Biochemist: The target is the hydrogenase maturation nickel metallochaperone HypA, from Acidobacteriota.

Target sequence: MHELSIAVSIVDAVCEELQRRGDPRLIAVHLTMGALSGVVKESLLFAYDAACEGTPLAGTQLVIEETPGEEFLVTALEIEDERDAAD

Starting minibinder: NIIIPVNKPFNVSSGGFQDDLEFFANKYLRGGEKAAKRIKYILRAYKKKLSPENLKEMIKGAKNAIKVFEAKGSPEAVKFLKELLAILKAN

Co-folded model of the target and the binder:
């Protein structure tokens, strides 16, 4: 089971990306997870929640799209639009 | 909301719990006590969801990671890994 180090790596990479972009408020991380990647979705979701604690990602969602291949990548970050926050 | 494409792949090699513990030891060596505090918090939270069988496997992984870092001559990593092992063994 490798999901814990994977989750920490995702959270760290996303934190760095947000820092480069001026610390916008993250809503969700979008991930494509291939069935052949060997990663267990439920284990990764739990590890993600644990890895987010104490970071700006606390309370954010990991949105997983499962595919049949071997892909494993963060495809997109979903951030709160400042106009949406004012509403 | 705004969707920002990033398309960043991640390495998902099929390591066991030993790889997770070695990853944490290396992260501690780079990040010091701040990293240690975060890693321990994460491990305490993650432990609560482990089945009894997976917990036993993670304890075995920690013991094996300790042997790796003993062989490398890294007493700081060994000390840290022993602290993680104690967290895993706590009731």
């Amino acid at each position: 089971m490798h999901e814990l180090s994977i989750a920490v790596s995702i959270v760290d990479a996303v934190c760095e990306e947000l820092q480069r972009r001026g610390d916008p408020r993250l809503i969700a991380v979008h991930l494509t997870m291939g069935a052949l990647s060997g990663v267990v979705k439920e284990s990764l979701l739990f590890a993600y929640d644990a890895a987010c604690e104490g970071t700006p990602l606390a309370g954010t969602q990991l949105v997983i799209e499962e595919t049949p291949g071997e892909e494993f990548l963060v495809t997109a970050l979903e951030i709160e639009d400042e106009r949406d926050a004012a509403d | 909301n705004i969707i920002i494409p990033v398309n960043k792949p991640f390495n998902v090699s099929s390591g066991g719990f030993q790889d997770d513990l070695e990853f944490f030891a290396n992260k501690y060596l780079r990040g010091g006590e701040k990293a240690a505090k975060r890693i321990k918090y994460i491990l305490r939270a993650y432990k609560k969801k482990l089945s009894p069988e997976n917990l036993k496997e993670m304890i075995k992984g920690a013991k094996n990671a300790i042997k790796v870092f003993e062989a490398k001559g890294s007493p700081e990593a060994v000390k840290f890994l022993k602290e993680l092992l104690a967290i895993l063994k706590a009731n």

Structural biologist: Every structure and outcome here is a computed prediction, and none is confirmed by experiment.

Biochemist: What does F10V/F80L do to the binder?

Structural biologist: Binder loop residue Phe10 lies against the target's Ser9, Ile10, Ala13, Phe72 and Val74; binder Phe80 makes no lasting contact. The pair is predicted to destabilize the complex. Val10 keeps the backbone hydrogen bond to target Phe72 and picks up Leu73, but loses Ser9, Ala13 and Val74. Valine may be too small here, though Leu80 could also matter.

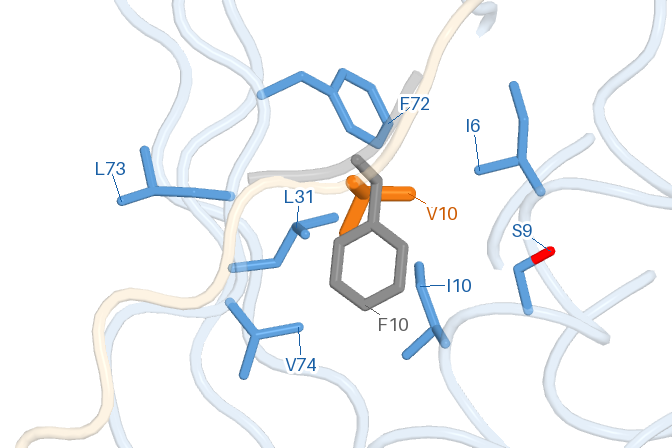
F10V beside target Ser9, Ile10, Phe72 and Val74, with the old side chain gray, the new one orange and target residues blue. In every panel, a dashed line is a polar contact in that particular model; the text counts only contacts that most of the models share.

Biochemist: And S13N, in the same loop?

Structural biologist: Binder Ser13 only grazes target His2. The replacement is predicted to be harmless, with no real gain. Asn13 is just as peripheral, which probably explains it, and we keep the starting design.

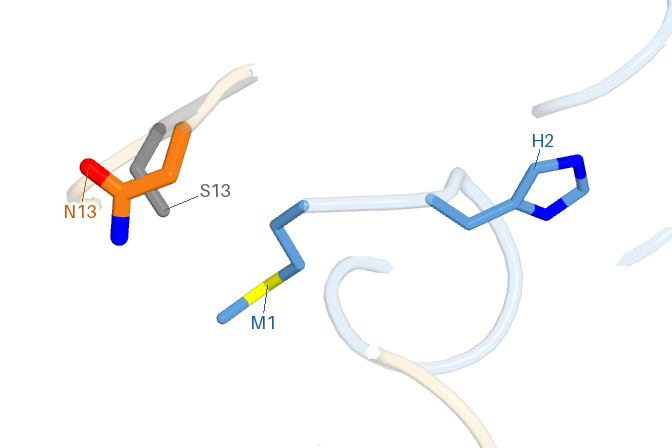
S13N near target Met1 and His2.

Biochemist: What about I4Y?

Structural biologist: Ile4, in the binder's strand, rests against target Arg21 and Ile79 and forms a backbone hydrogen bond with Leu77. Predicted affinity is about unchanged. Tyr4 gives up Ile79 but retains Arg21 and the backbone bond, which seems sufficient. Ile4 stays.

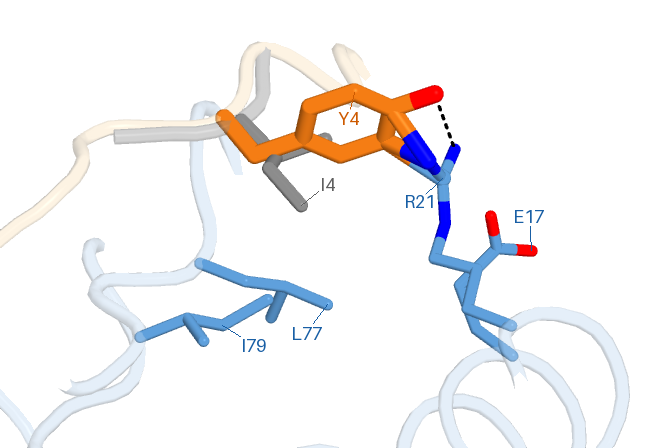
I4Y with target Arg21, Leu77 and Ile79.

Biochemist: How does N1I/N7T/D20Q/A45Y fare?

Structural biologist: Binder Asn1 hydrogen-bonds to target Glu78, and binder Asn7 pairs its backbone with target Val74 and Thr75. In the binder's helices, Asp20 hydrogen-bonds to target Ser5, while Ala45 skims target Phe46 and Ala50. This mutant is predicted to be very harmful. The hydrogen bonds to Glu78, Val74, Thr75 and the Ser5 side chain disappear. Gln20 bonds to the target backbone and Tyr45 to target Asp49, apparently without compensating, but no single replacement can be blamed.

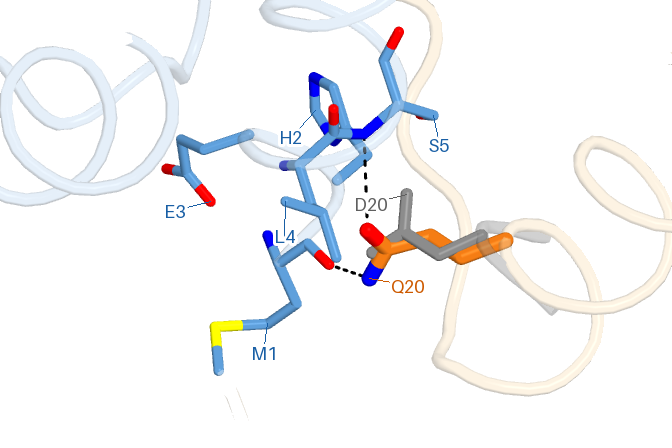
D20Q beside target His2, Leu4 and Ser5.

Biochemist: What happens with N11P?

Structural biologist: Asn11, in the binder's loop, hardly reaches target Ile6. Predicted affinity is higher, and this mutant becomes the current lead. Pro11 is equally distant, so contacts don't explain the gain. Proline restricts the backbone and may hold the loop in a suitable shape.

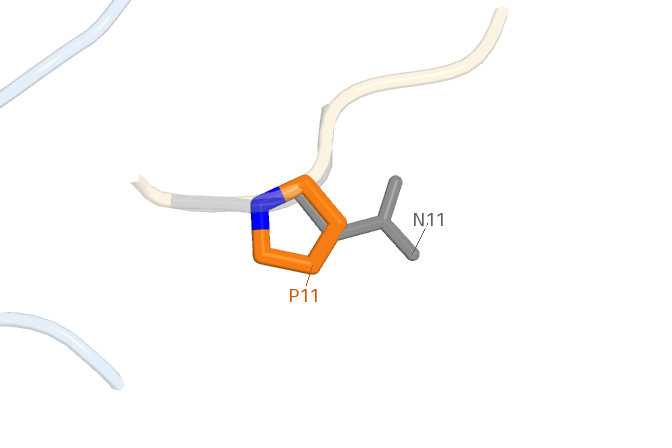
N11P, with no target residue close enough to be drawn.

Biochemist: Now I4V/Y46L, on that background?

Structural biologist: Binder Ile4 touches target Arg21 and Ile79, and Tyr46, in the binder's second helix, covers target Leu4, Phe46 and Ala47. Together the replacements are predicted to destabilize the complex severely. Val4 loses Arg21 and Leu46 loses Ala47. Both side chains shrink, so poorer packing at either site could be responsible.

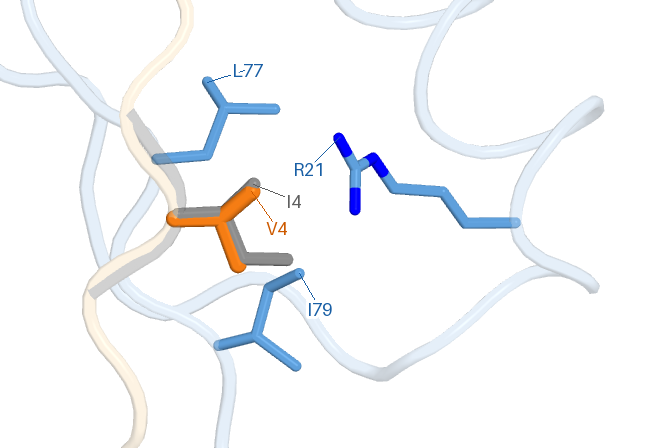
I4V with target Arg21, Leu77 and Ile79.

Biochemist: What about N1S/V6I/K8I/I42F?

Structural biologist: Binder Asn1 bonds to target Glu78. In the binder's loop, Val6 lies on target Val74, Ala76 and Leu77, and Lys8 on target Ala13. Binder Ile42, in the second helix, now meets target Ala50 and Ala51. The set is predicted to stabilize the complex and becomes the current lead. Ser1, Ile6 and Ile8 preserve their predecessors' contacts, while Phe42 also reaches target Leu4 and Val8. Fuller coverage of that hydrophobic patch is a plausible reason, but the replacements share the credit.

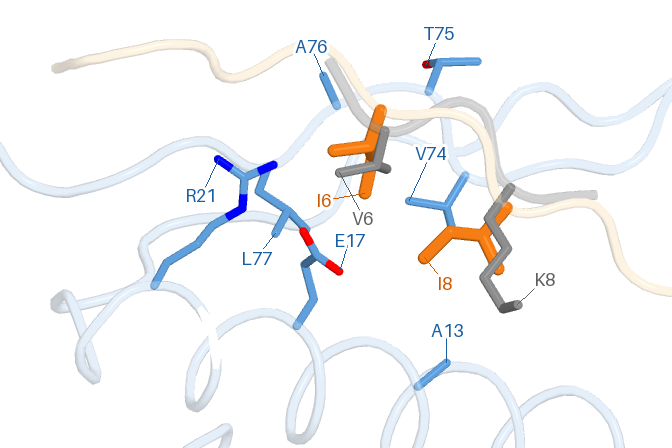
V6I and K8I near target Ala13, Val74, Ala76 and Leu77.

Biochemist: And S1G/F24T?

Structural biologist: Binder Ser1 hydrogen-bonds to target Glu78, and Phe24, in the binder's first helix, sits against target Leu4, Ser5 and Val8. Predicted affinity is much lower. Gly1 has no side chain to offer Glu78, and Thr24 only brushes Leu4. The binder's loop also loses contacts with target Met1. Either replacement could account for the drop.

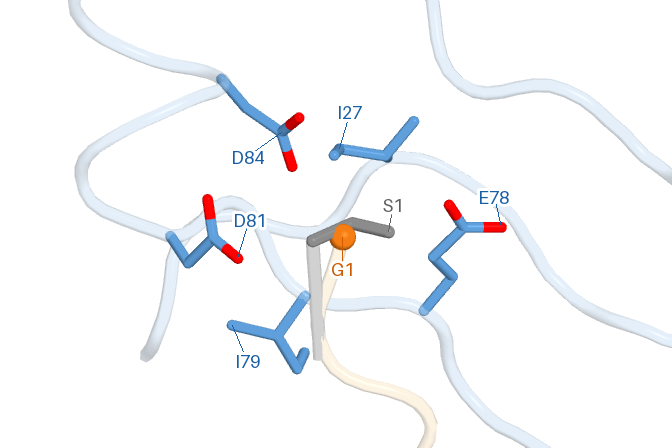
S1G near target Glu78, Asp81 and Asp84.

Biochemist: What does I8Q/F23L do?

Structural biologist: Binder Ile8 touches target Ala13, and binder Phe23, in the first helix, touches target Met1 and Ser5. The pair is predicted to be strongly harmful. Gln8 keeps its backbone bond to target Val74 but leaves Ala13, and Leu23 no longer reaches Met1. Reduced nonpolar contact may be the cause, though I can't separate the two.

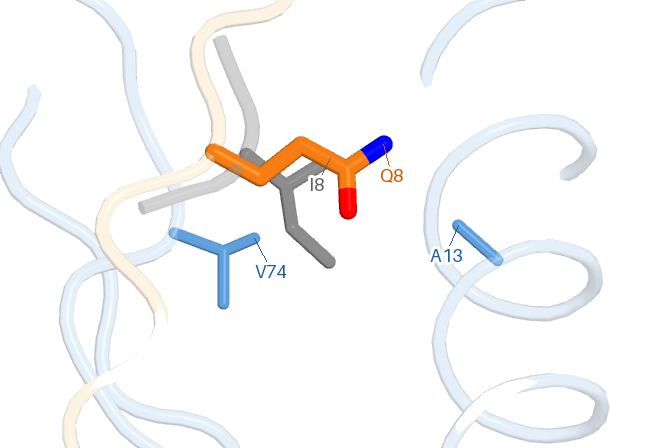
I8Q beside target Ala13 and Val74.

Biochemist: How about V12Q alone?

Structural biologist: Val12, in the binder's loop, nestles among target Ile6, Val39 and Phe72. The replacement is predicted to destabilize the complex greatly. Gln12 only skirts target Glu70 and Phe72. A longer, polar side chain presumably doesn't suit this hydrophobic recess, where its amide would lack partners.

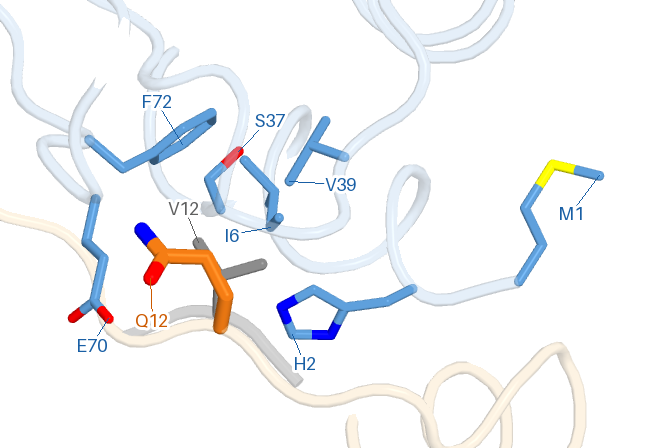
V12Q with target Ile6, Val39, Glu70 and Phe72.

Biochemist: What if binder Phe24 gains a hydroxyl, in F24Y?

Structural biologist: Its ring lies on target Leu4, Ser5 and Val8. Predicted affinity is far lower. Tyr24 scarcely meets Leu4, and the binder's loop again loses contacts with target Met1. The site seems to need a ring with no polar tip, which also fits the loss in the mutant containing Thr24.

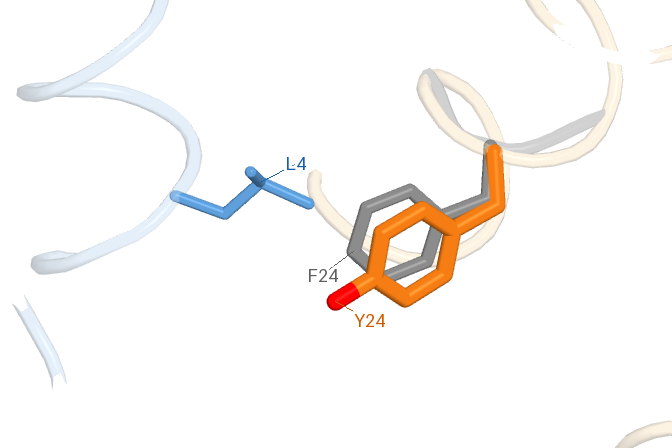
F24Y near target Leu4, with the old binder laid onto the new pose.

Biochemist: And S1A/K27D/R38L/F42N?

Structural biologist: Binder Ser1 bonds to target Glu78. Binder Lys27 and Arg38, on neighbouring helices, both form salt bridges with target Asp12, and binder Phe42 covers target Leu4, Val8, Ala50 and Ala51. This mutant is predicted to be extremely harmful. No reliable bound arrangement emerges, so I can't describe new contacts. Removing both positive charges, placing an acid near Asp12 and swapping a hydrophobic ring for an amide could all contribute.

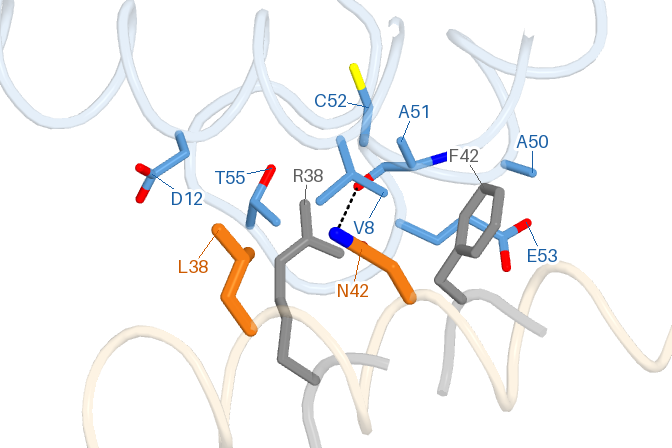
F42N and R38L near target Val8, Asp12, Ala50 and Ala51.

Biochemist: Back in the binder's loop, what does F10W do?

Structural biologist: Phe10 now contacts the target's Met1, Ser9, Ile10, Ala13, Phe72 and Val74. Predicted affinity is much lower with tryptophan. Trp10 loses Met1 and Val74, and binder Ile8 comes off target Ala13. The fused rings may be too bulky to sit as phenylalanine does.

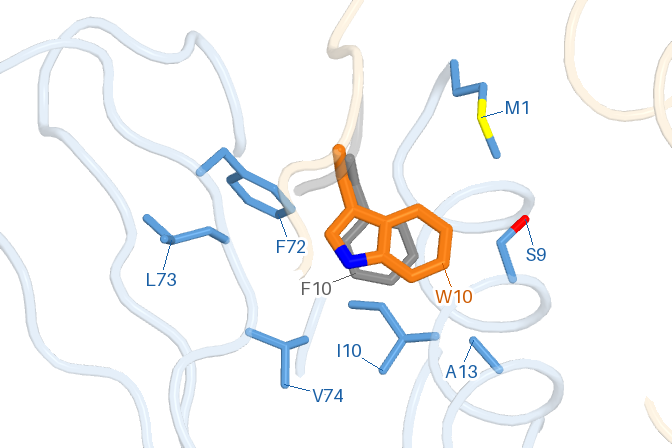
F10W with target Ser9, Ile10, Ala13 and Phe72.

Biochemist: And F10M?

Structural biologist: This replaces the same binder ring, between target Ile10 and Phe72. It is predicted to destabilize the complex sharply. Met10 keeps target Ser9, Ile10 and Phe72 but loses Met1, Ala13 and Val74. With the valine and tryptophan mutants, that suggests hydrophobicity alone is insufficient, and that a flat, six-membered ring fits better.

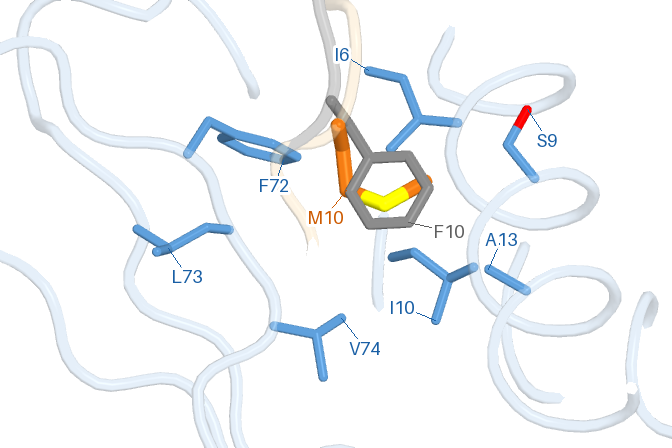
F10M with target Ser9, Ile10, Ala13 and Phe72.

Biochemist: What about methionine in the binder's second helix, F42M?

Structural biologist: Phe42 spans target Leu4, Val8, Ala50 and Ala51. The replacement is predicted to be harmful. Met42 touches the same residues, so local contacts don't explain it, although the binder's loop loses contacts with target Met1. A flexible chain may fill the space less snugly than a ring.

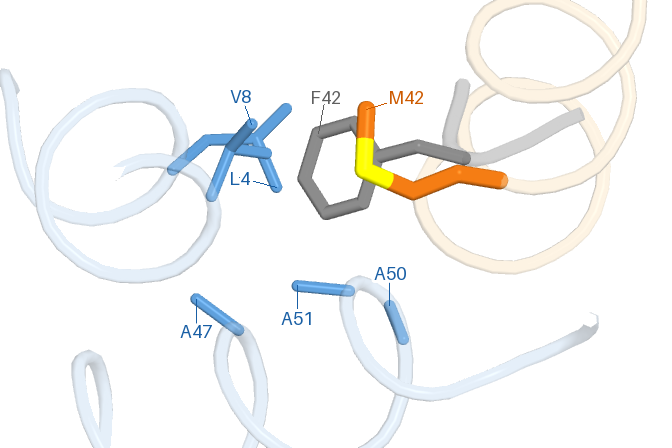
F42M among target Leu4, Val8, Ala50 and Ala51.

Biochemist: A turn further along, how does Y46H fare?

Structural biologist: Binder Tyr46 now lies across target Leu4, Phe46, Ala47 and Ala50. Predicted affinity is considerably lower, a large drop. His46 retains only Leu4 and Ala47. Its smaller, more polar ring probably covers this surface poorly, and the earlier Leu46 mutant also fits a need for a larger ring.

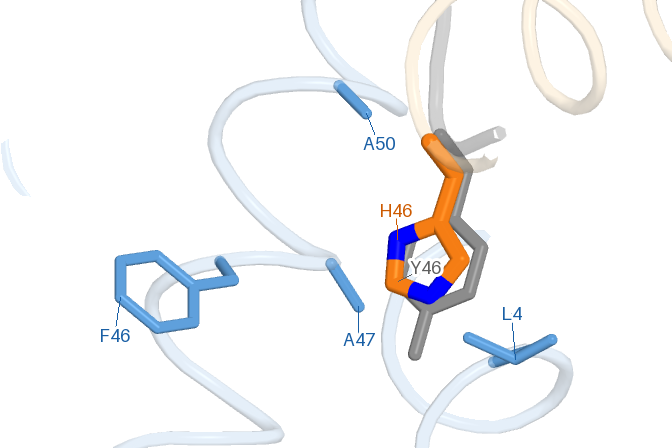
Y46H with target Leu4, Phe46, Ala47 and Ala50.

Biochemist: What does F42Y do?

Structural biologist: Binder Phe42 occupies the patch formed by target Leu4, Val8, Ala50 and Ala51. Tyrosine is predicted to be very harmful, even though it keeps those contacts, adds target Ala47 and hydrogen-bonds to the Leu4 backbone. Meanwhile binder Phe17 leaves Leu4. Burying the hydroxyl may cost more than its bond returns, or push the surrounding packing out of place.

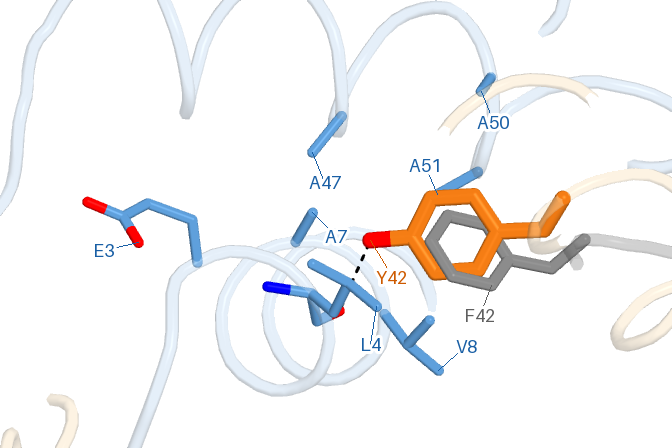
F42Y among target Leu4, Val8, Ala47 and Ala51.

Biochemist: And I2E/F10Y?

Structural biologist: Ile2, in the binder's strand, pairs its backbone with target Ile79 and touches Asp81. Binder Phe10 lies on target Met1, Ser9, Ile10, Ala13, Phe72 and Val74. The pair is predicted to be helpful and becomes the current lead. Glu2 keeps the backbone bond and rests against Ile79, and binder Ser1 gains a backbone bond to Asp81. Tyr10 preserves the six-membered ring but loses Ala13 and Val74, so those contacts appear dispensable. Which replacement helps is unresolved.

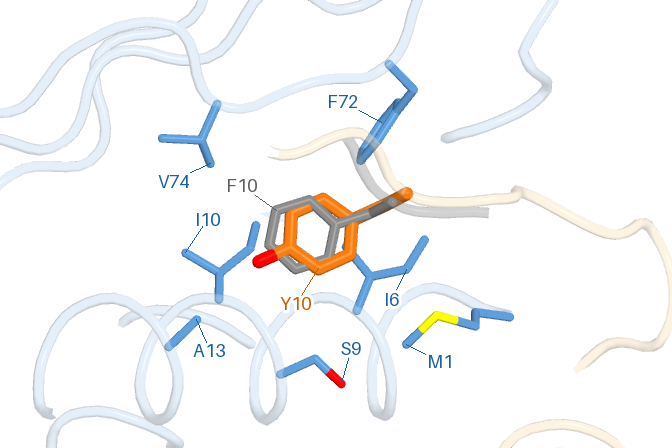
F10Y with target Met1, Ser9, Ile10 and Phe72.

Biochemist: What about S1N/E2I/I8K/S13D?

Structural biologist: Binder Ser1 bonds to target Glu78, Asp81 and Asp84, and binder Glu2 lies along target Ile79. Binder Ile8 and Ser13 hydrogen-bond to the backbones of target Val74 and Met1, respectively. Predicted affinity is lower. Ile2, Lys8 and Asp13 keep their hydrogen bonds, but Asn1 loses those to Asp81 and Asp84, and binder Tyr10 leaves Met1. These losses may matter, though no replacement is isolated.

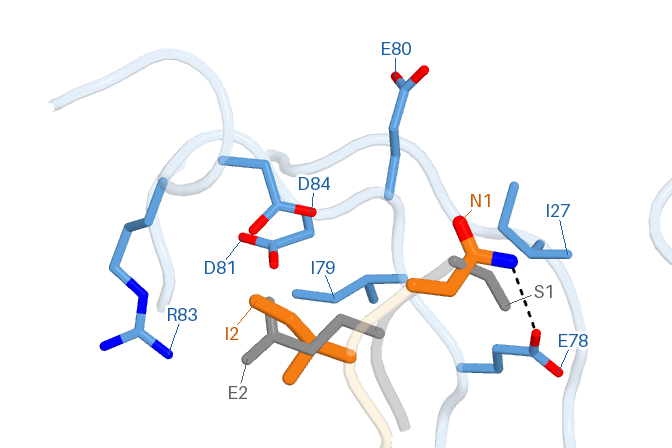
S1N and E2I near target Glu78, Ile79, Asp81 and Asp84.

Biochemist: Which design comes out best overall?

Structural biologist: The current lead, carrying N1S/I2E/V6I/K8I/F10Y/N11P/I42F. Its predicted affinity is far higher than the starting design's, and its interface is modelled with confidence.

Final sequence: SEIIPINIPYPVSSGGFQDDLEFFANKYLRGGEKAAKRIKYFLRAYKKKLSPENLKEMIKGAKNAIKVFEAKGSPEAVKFLKELLAILKAN

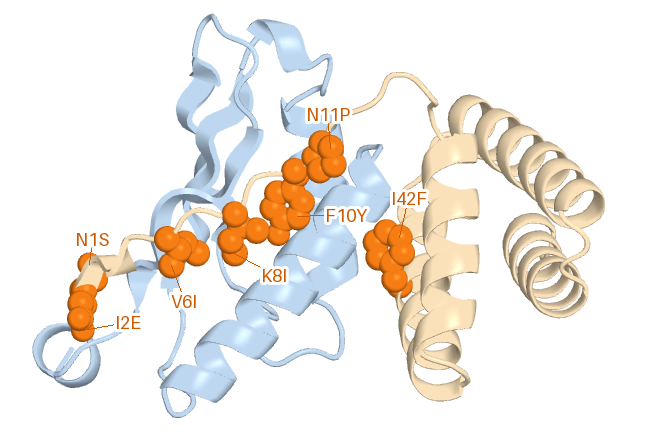
The final complex, with the target pale blue, the binder pale orange and side chains that differ from the start as orange spheres.

Biochemist: So what does this target want from a binder?

Structural biologist: The predictions favor an extended segment that pairs its backbone with the target strand from Phe72 to Ile79. Along it, they favor a hydrogen-bonding side chain at binder position 1 for target Glu78, and nonpolar residues at binder positions 4, 6 and 8, though that evidence comes mostly from combined replacements. The binder's loop does best with phenylalanine or tyrosine at 10, proline at 11 and a compact hydrophobic residue like valine at 12.

On the binder's helices, the predictions favor Phe24, Phe42 and Tyr46 over the hydrophobic surface around target Leu4, Val8, Phe46 and Ala50. Binder Asp20 bonds to target Ser5, and binder Lys27 and Arg38 pair with target Asp12; these look worth keeping, although none is changed on its own.

The predictions argue against tyrosine at binder positions 24 and 42, glutamine at 12, tryptophan or methionine at 10, methionine at 42 and histidine at 46. At these sites, shape and polarity seem to matter more than an added hydrogen bond or extra bulk.